Designing a minibinder for an ESAT-6-like protein

The target is an ESAT-6-like protein from Streptosporangiaceae. Its site is a long, mostly helical surface where hydrophobic side chains lie among polar and acidic ones.

Target sequence: MPDFYKATPGQIKAASGHVVDTAQYIEGLRVSVETTANGLLNTGWLGPAAARFKTAMTNWDNSMRNVRTDLEGIADKMGVNAVVYSAADEDVQAGVGRVESLINVDIK

The starting design is a 71-residue minibinder that lays its second helix along this site.

Starting sequence: SELEEELERELKEAQKEQAEARKALREAKEEEDDEGSDVILLILSRNVIAAMQKTNSILFKLKLVKIAASQ

In silico complex, binder last:
């Protein structure tokens, strides 16, 4: 018998909460990088190097927002589909794969 | 710089955490590939994701510091 069918609604709800907590943690990482970047830019840095810096920040910020959004979507599906766990599991596996593929930040 | 040195220390710690998280997930997949609890695999997968993004954030901060220093 698959252990998947043995998970209780309470266990699924708790797991959804852990995914939400992870999404919130990732948002904190995004803010931390933004704070560091803003501190560096506030030294009056201008010109093409500043433009490259801002572009790299935009690309990284979008990647982190995508990770958070994917995790939030997984958590929502787990909370809605607590009775139909197999669909949530497939979404979780796909979400993890997408997040792993987004680990590289391309900056010049 | 003090910031760069601090980030390098944080990076080493984050890399250890990531290696531990990846090992735990790998071992869990190998033991219960067809019967493992999907909840346990989800929890271990999210631990890997958190550790990966912590490491990536520190690496990106280091890149930003180096770009700023070249100006």
């Amino acid at each position: 018998m698959p252990d998947f069918y043995k998970a209780t609604p309470g266990q699924i709800k708790a797991a959804s909460g852990h995914v939400v907590d992870t999404a919130q943690y990732i948002e904190g990482l995004r803010v931390s990088v933004e704070t560091t970047a803003n501190g560096l830019l506030n030294t009056g840095w201008l010109g093409p190097a500043a433009a490259r810096f801002k572009t790299a920040m935009t690309n990284w910020d979008n990647s982190m927002r995508n990770v958070r959004t994917d995790l939030e979507g997984i958590a929502d599906k787990m909370g809605v589909n607590a009775v139909v766990y197999s669909a949530a599991d497939e979404d979780v596996q796909a979400g993890v794969g997408r997040v792993e593929s987004l680990i590289n930040v391309d900056i010049k | 710089s003090e910031l760069e040195e601090e980030l390098e220390r944080e990076l080493k710690e984050a890399q250890k955490e990531q290696a531990e998280a990846r090992k735990a997930l790998r071992e869990a997949k190998e033991e219960e590939d067809d019967e493992g609890s999907d909840v346990i695999l989800l929890i271990l997968s999210r631990n890997v994701i958190a550790a990966m993004q912590k490491t990536n954030s520190i690496l990106f901060k280091l890149k930003l510091v180096k770009i700023a220093a070249s100006q």

All structures and binding outcomes here come from computational prediction, not from measurement. Each trial mutates the best binder so far, called the baseline.

Trial 1. Binder Ile43 touches target His18, binder Lys61 hydrogen-bonds to target Ser32, and binder Ala68 rests on target Leu40. What happens with Ile43Val, Lys61Arg and Ala68Leu together? Result: The variant greatly underperforms the starting design in silico. It has no reliably modelled placement, so the damage cannot be traced to any one mutation.

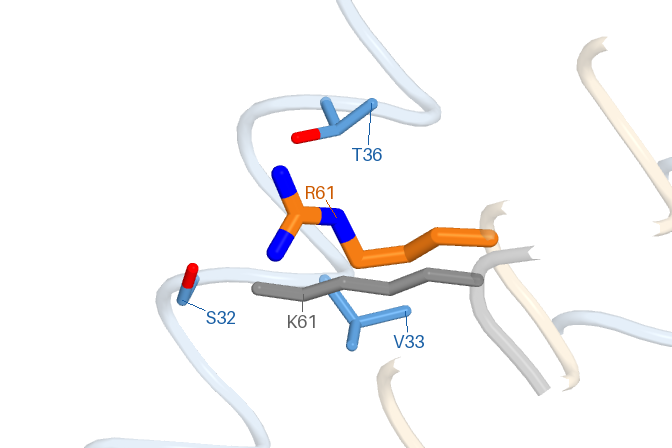
Lys61Arg beside target Ser32, Val33 and Thr36, with the old side chain in gray, the new in orange and target residues in blue. Dashes in these pictures mark polar contacts in a single prediction; the description keeps to bonds found in a majority of the models.

Trial 2. Binder Asn56 lies against target Ile103 and hydrogen-bonds to its backbone. How does Asn56Asp, similar in shape but negatively charged, fare? Result: Predicted affinity is much lower. The binder shifts, and its Asp56 meets target Trp60 instead. Aspartate's side chain cannot donate a hydrogen bond, and its charge probably sits poorly among these hydrophobic neighbors.

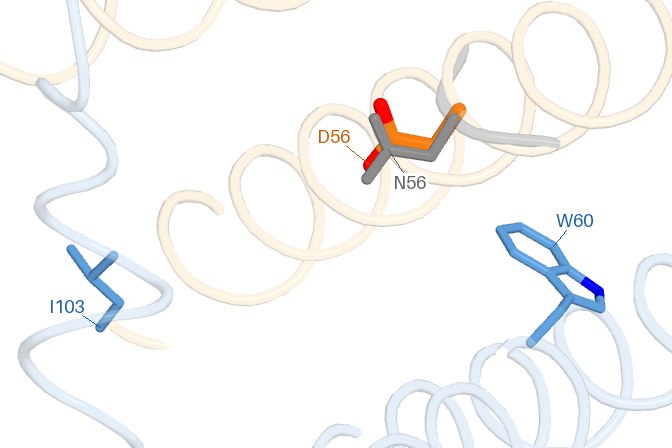
Asn56Asp with target Trp60 and Ile103.

Trial 3. Binder Phe60 nestles among target residues including Val33, Met57 and Trp60, while binder Leu64 touches target Ala37, Phe53 and Met57. What do Phe60Tyr and Leu64Asp do? Result: The pair is predicted to be very harmful, and no credible complex emerges. Burying a hydroxyl and a charge in this oily patch is likely costly, though their effects are not separated.

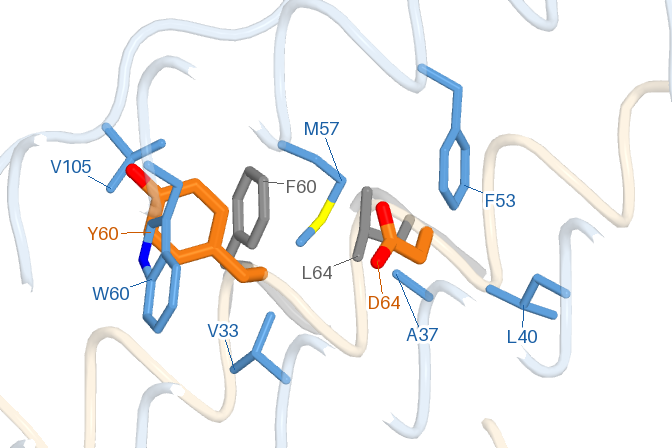
Phe60Tyr and Leu64Asp overlaid on the earlier pose, near target Val33, Ala37, Phe53, Met57 and Trp60.

Trial 4. Binder Glu35 sits in a loop with no lasting target contact. What if Glu35Ile accompanies Phe60Tyr, the mutation in that same oily patch? Result: This pair is also computed to be strongly unfavorable, with no dependable pose. Suspicion falls on the shared tyrosine, but it is never tested alone.

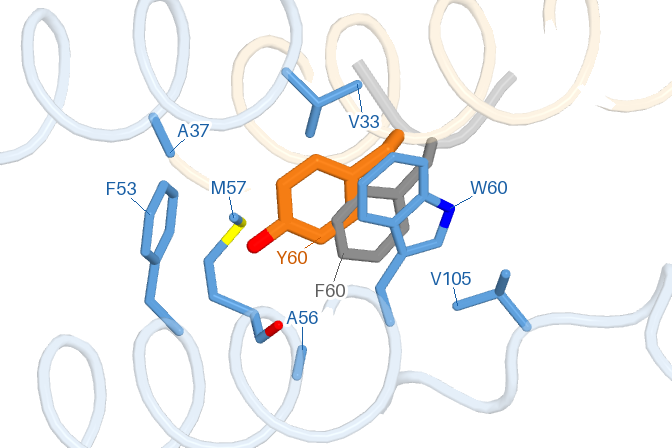
Phe60Tyr overlaid on the earlier pose, near target Val33, Ala56, Met57 and Trp60.

Trial 5. Binder Lys54 only grazes target Tyr25 and Leu29. What comes of making it hydrophobic with Lys54Ile? Result: The mutant falls far below the baseline in predicted affinity and cannot be placed with confidence. The lysine's faint contacts do not explain so large an effect.

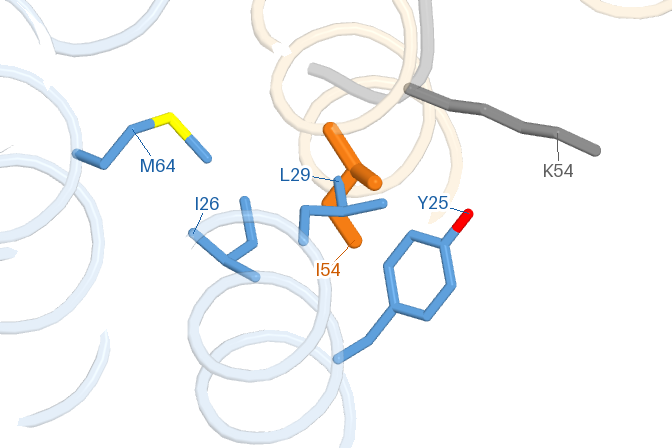
Lys54Ile overlaid on the earlier pose, near target Tyr25, Ile26, Leu29 and Met64.

Trial 6. Binder Ala50 rests against target Tyr25. How does the much longer side chain of Ala50Arg fare? Result: It outperforms the starting design in silico and becomes the baseline. Arg50 reaches target Thr22 as well as Tyr25, and binder Met52 and Gln53 gain contact with target Val96, although binder Arg46 loses its hydrogen bond to target Thr22. The arginine plausibly covers surface that alanine cannot reach.

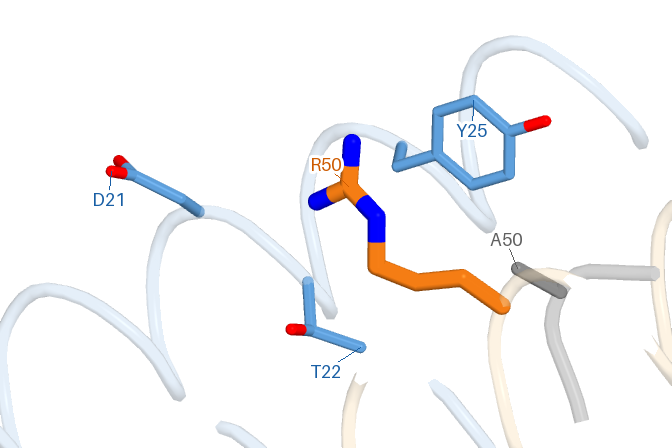
Ala50Arg with target Asp21, Thr22 and Tyr25.

Trial 7. Binder Asn56 now touches target Val99 and Ile103, and binder Leu59 leans on the same isoleucine. What follows from Asn56Ser with Leu59Glu? Result: The combination is predicted to be severely harmful. No trustworthy pose remains, but shortening one side chain and charging the other may weaken packing around target Ile103.

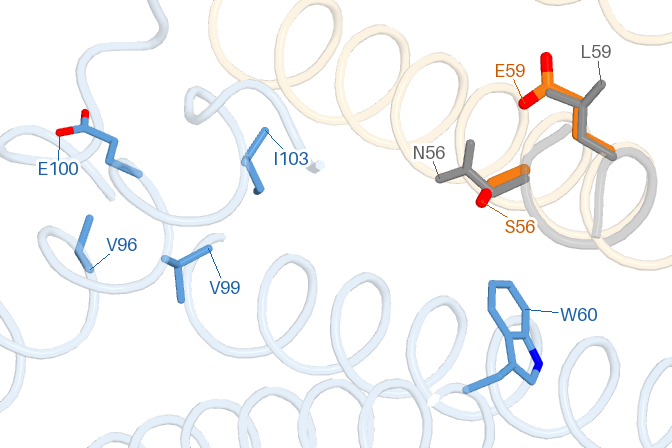
Asn56Ser and Leu59Glu with target Trp60, Val99, Glu100 and Ile103.

Trial 8. Binder Ile43 and Arg46 both touch target His18, the arginine also forms a salt bridge with target Asp89, and binder Lys61 bonds to target Ser32. What is the effect of Ile43Ser, Arg46Gln and Lys61Ser? Result: Predicted affinity is far lower, and the binder's position becomes uncertain. All three side chains shrink, which probably removes support at several places at once.

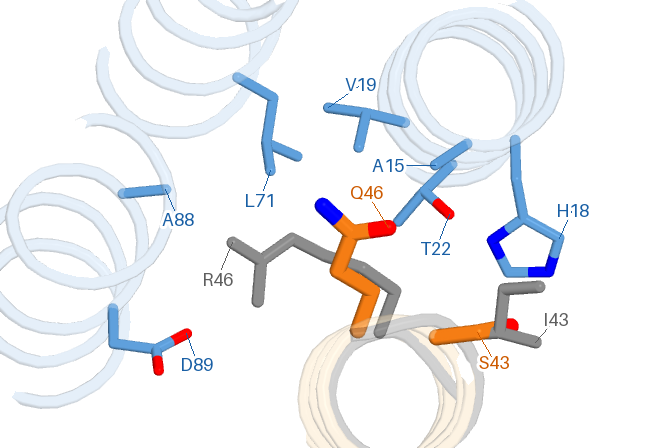
Arg46Gln and Ile43Ser overlaid on the earlier pose, near target His18, Thr22 and Asp89.

Trial 9. Besides its salt bridge, binder Arg46 touches target His18 and Thr22. Binder Gln53 meets target Ile26, Val96 and Val99, and binder Phe60 meets target Val33, Ala56, Met57 and Trp60. How do Arg46Asp, Gln53Leu and Phe60Met fare together? Result: They are computed to be favorable, and all three enter the baseline. Asp46 hydrogen-bonds to target His18 and Thr22, while binder Arg50 gains a bond to the backbone of that histidine. Leu53 sits against target Ile26, Met64 and Val96, and Met60 keeps target Ala56, Met57 and Trp60. New hydrogen bonds and a better hydrophobic match may both contribute, but no single mutation can take the credit.

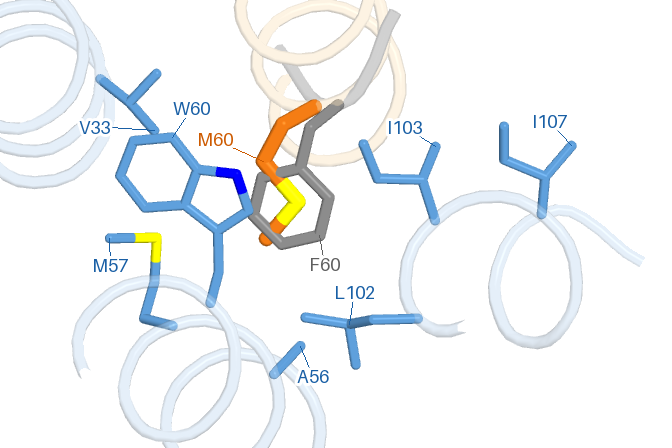
Phe60Met with target Val33, Ala56, Met57 and Trp60.

Trial 10. Binder Ile49 touches target Val92. Does moving its branch point with Ile49Leu matter? Result: The swap is predicted to be harmless but brings no clear gain, so Ile49 stays. Leucine keeps target Val92 and adds Leu71, suggesting that either hydrophobic shape fits.

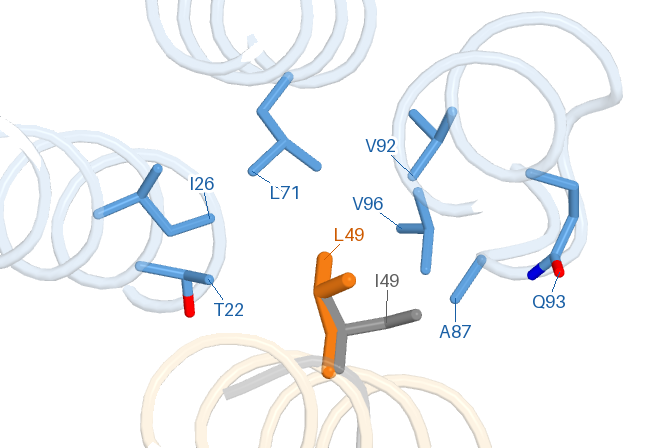
Ile49Leu with target Leu71, Val92, Gln93 and Val96.

Trial 11. Binder Arg50 hydrogen-bonds to target His18 and Thr22, and binder Leu53 lies among target Ile26, Met64 and Val96. What happens when Arg50Ala and Leu53Gln restore the starting residues? Result: The variant underperforms in silico by a wide margin. It adopts a different pose, where Ala50 has no persistent contact and Gln53 just brushes target Trp60. Arginine and leucine, taken together, appear to hold the helix in place.

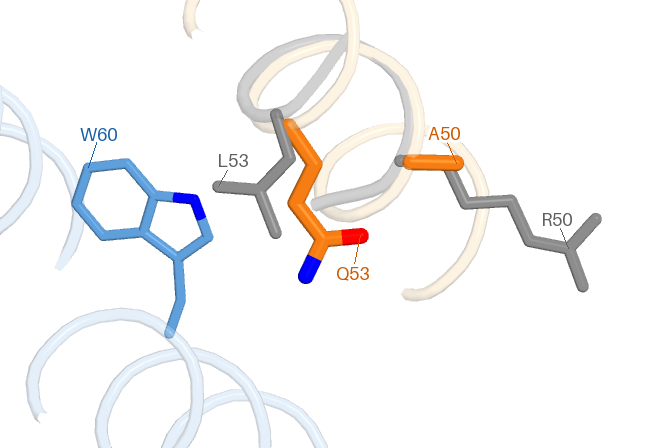
Leu53Gln and Arg50Ala near target Trp60, with the old binder overlaid on the new pose.

Trial 12. Binder Leu42 contacts a patch including target Ala15, Val19 and Met78, while binder Ile67, at the helix's other end, touches target Trp45 and Phe53. What do Leu42Phe and Ile67Met bring? Result: Predicted affinity is higher, and both are carried forward. Phe42 keeps those three contacts and adds target Tyr85 and Asp89, and Met67 lies against target Arg52, Phe53 and Ala56. Binder Asn56 also gains a hydrogen bond to target Trp60. The broad ring, the flexible methionine or both may fill the surface more fully.

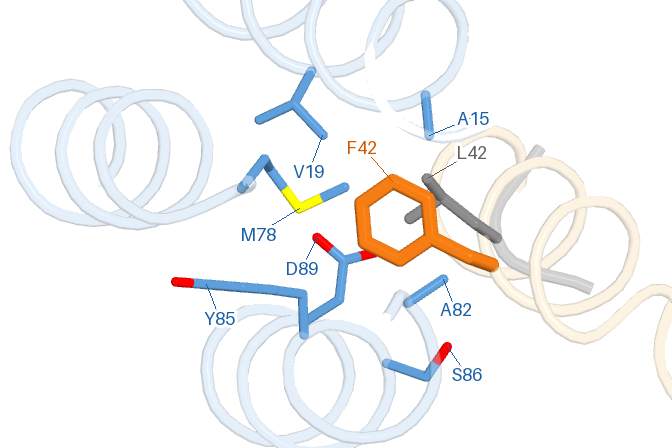
Leu42Phe with target Ala15, Val19, Met78, Tyr85 and Asp89.

Trial 13. Binder Phe42 spans the patch just described, and binder Lys63 touches target Ile103 and Ile107. How does Phe42Tyr with Lys63Leu compare? Result: The pair is computed to be highly unfavorable. The binder shifts, Tyr42 retains only target Val19 and Met78, and Leu63 scarcely reaches target Ala56. The hydroxyl may fit poorly, although losing the lysine could matter too.

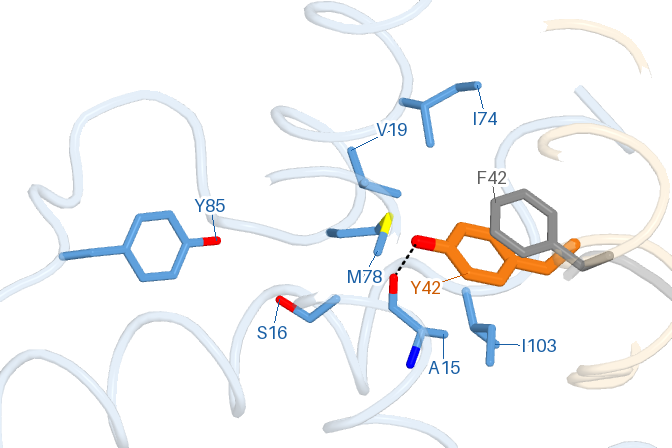
Phe42Tyr with target Ala15, Val19, Met78 and Tyr85.

Trial 14. Binder Asn56 hydrogen-bonds to target Trp60. What does a positive charge do here, as Asn56Lys? Result: Predicted affinity is lower. Lys56 forms a salt bridge with target Glu100 and touches target Val96, Val99 and Ile103, but the tryptophan bond disappears and binder Phe42 loses some contacts. Together with trial 2, this suggests that a neutral amide suits the position better than either charge.

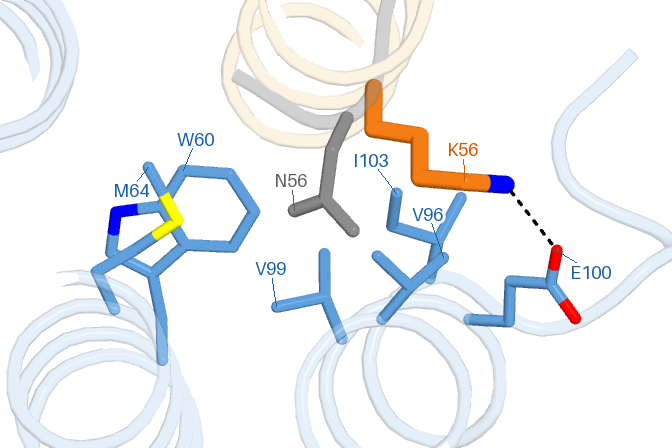
Asn56Lys with target Trp60, Val96, Val99, Glu100 and Ile103.

Trial 15. Binder Ser45 skims target Asp89, Glu90 and Gln93, as binder Lys54 does target Tyr25 and Leu29. What comes of enlarging both through Ser45Tyr and Lys54Arg? Result: The change is predicted to be harmful. Tyr45 reaches target Ala87 and Ala88, and Arg54 settles on target Leu29, but binder Phe42 loses target Tyr85 and Asp89. The new contacts may come at the expense of more useful ones.

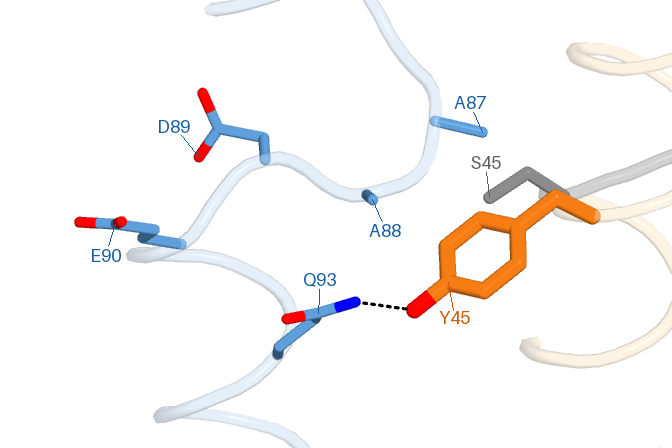
Ser45Tyr with target Ala87, Ala88, Asp89, Glu90 and Gln93.

Trial 16. Binder Ala68 sits against target Leu40 and Trp45. How does the bulkier Ala68Val fare? Result: It underperforms the baseline in silico. Valine adds target Phe53, yet distant binder Phe42 loses target Ser86 and Asp89. Extra bulk may nudge the whole helix, which would also fit the leucine tried in trial 1.

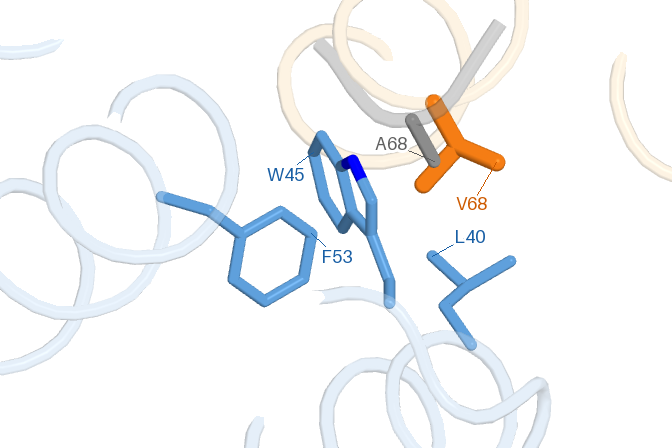
Ala68Val with target Leu40, Trp45 and Phe53.

Trial 17. Binder Arg50 bonds to target His18 and Thr22, binder Asn56 bonds to target Trp60, and binder Ser57 touches target Leu29 and Trp60. What do Arg50Lys, Asn56Ser and Ser57Ala do together? Result: The set is computed to be unfavorable and is not kept. Lys50 touches target Thr22 and Tyr25 without hydrogen bonds, Ser56 makes only glancing contact, and Ala57 keeps the same neighbors. The lost hydrogen bonds are a plausible cause.

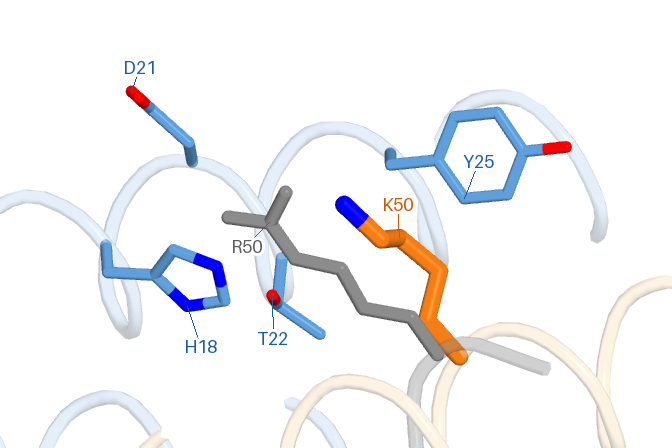
Arg50Lys with target His18, Asp21, Thr22 and Tyr25.

The best design is that of trial 12, carrying Leu42Phe, Arg46Asp, Ala50Arg, Gln53Leu, Phe60Met and Ile67Met. It far outperforms the start in silico, and its interface is predicted with confidence.

Final sequence: SELEEELERELKEAQKEQAEARKALREAKEEEDDEGSDVILFILSDNVIRAMLKTNSILMKLKLVKMAASQ

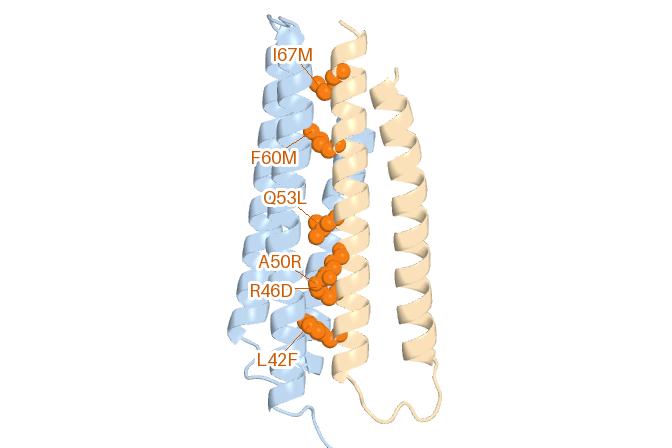
The final complex, with the target pale blue, the binder pale orange and side chains that differ from the start as orange spheres.

The predictions favor a long binder helix with a hydrophobic face. Binder Phe42 covers target Val19 and Met78, isoleucine or leucine at binder position 49 meets target Val92, and binder Leu53 joins target Ile26 and Val96. Further along, binder Met60, Leu64 and Met67 cover the patch around target Phe53, Met57 and Trp60, followed by a small alanine at binder position 68.

The favored polar residues have specific partners: binder Asp46 and Arg50 hydrogen-bond to target His18 and Thr22, binder Asn56 to target Trp60, and binder Lys61 to target Ser32. Of the retained mutations, only Ala50Arg is tested alone, so the others are supported as groups.

The predictions argue against a charge at binder position 56, isoleucine at 54 and extra bulk at 68. Less directly, combined mutations warn against tyrosine at 42 or 60 and acidic residues at 59 or 64. An added contact, even a salt bridge, need not raise predicted affinity when contacts elsewhere along the helix are lost.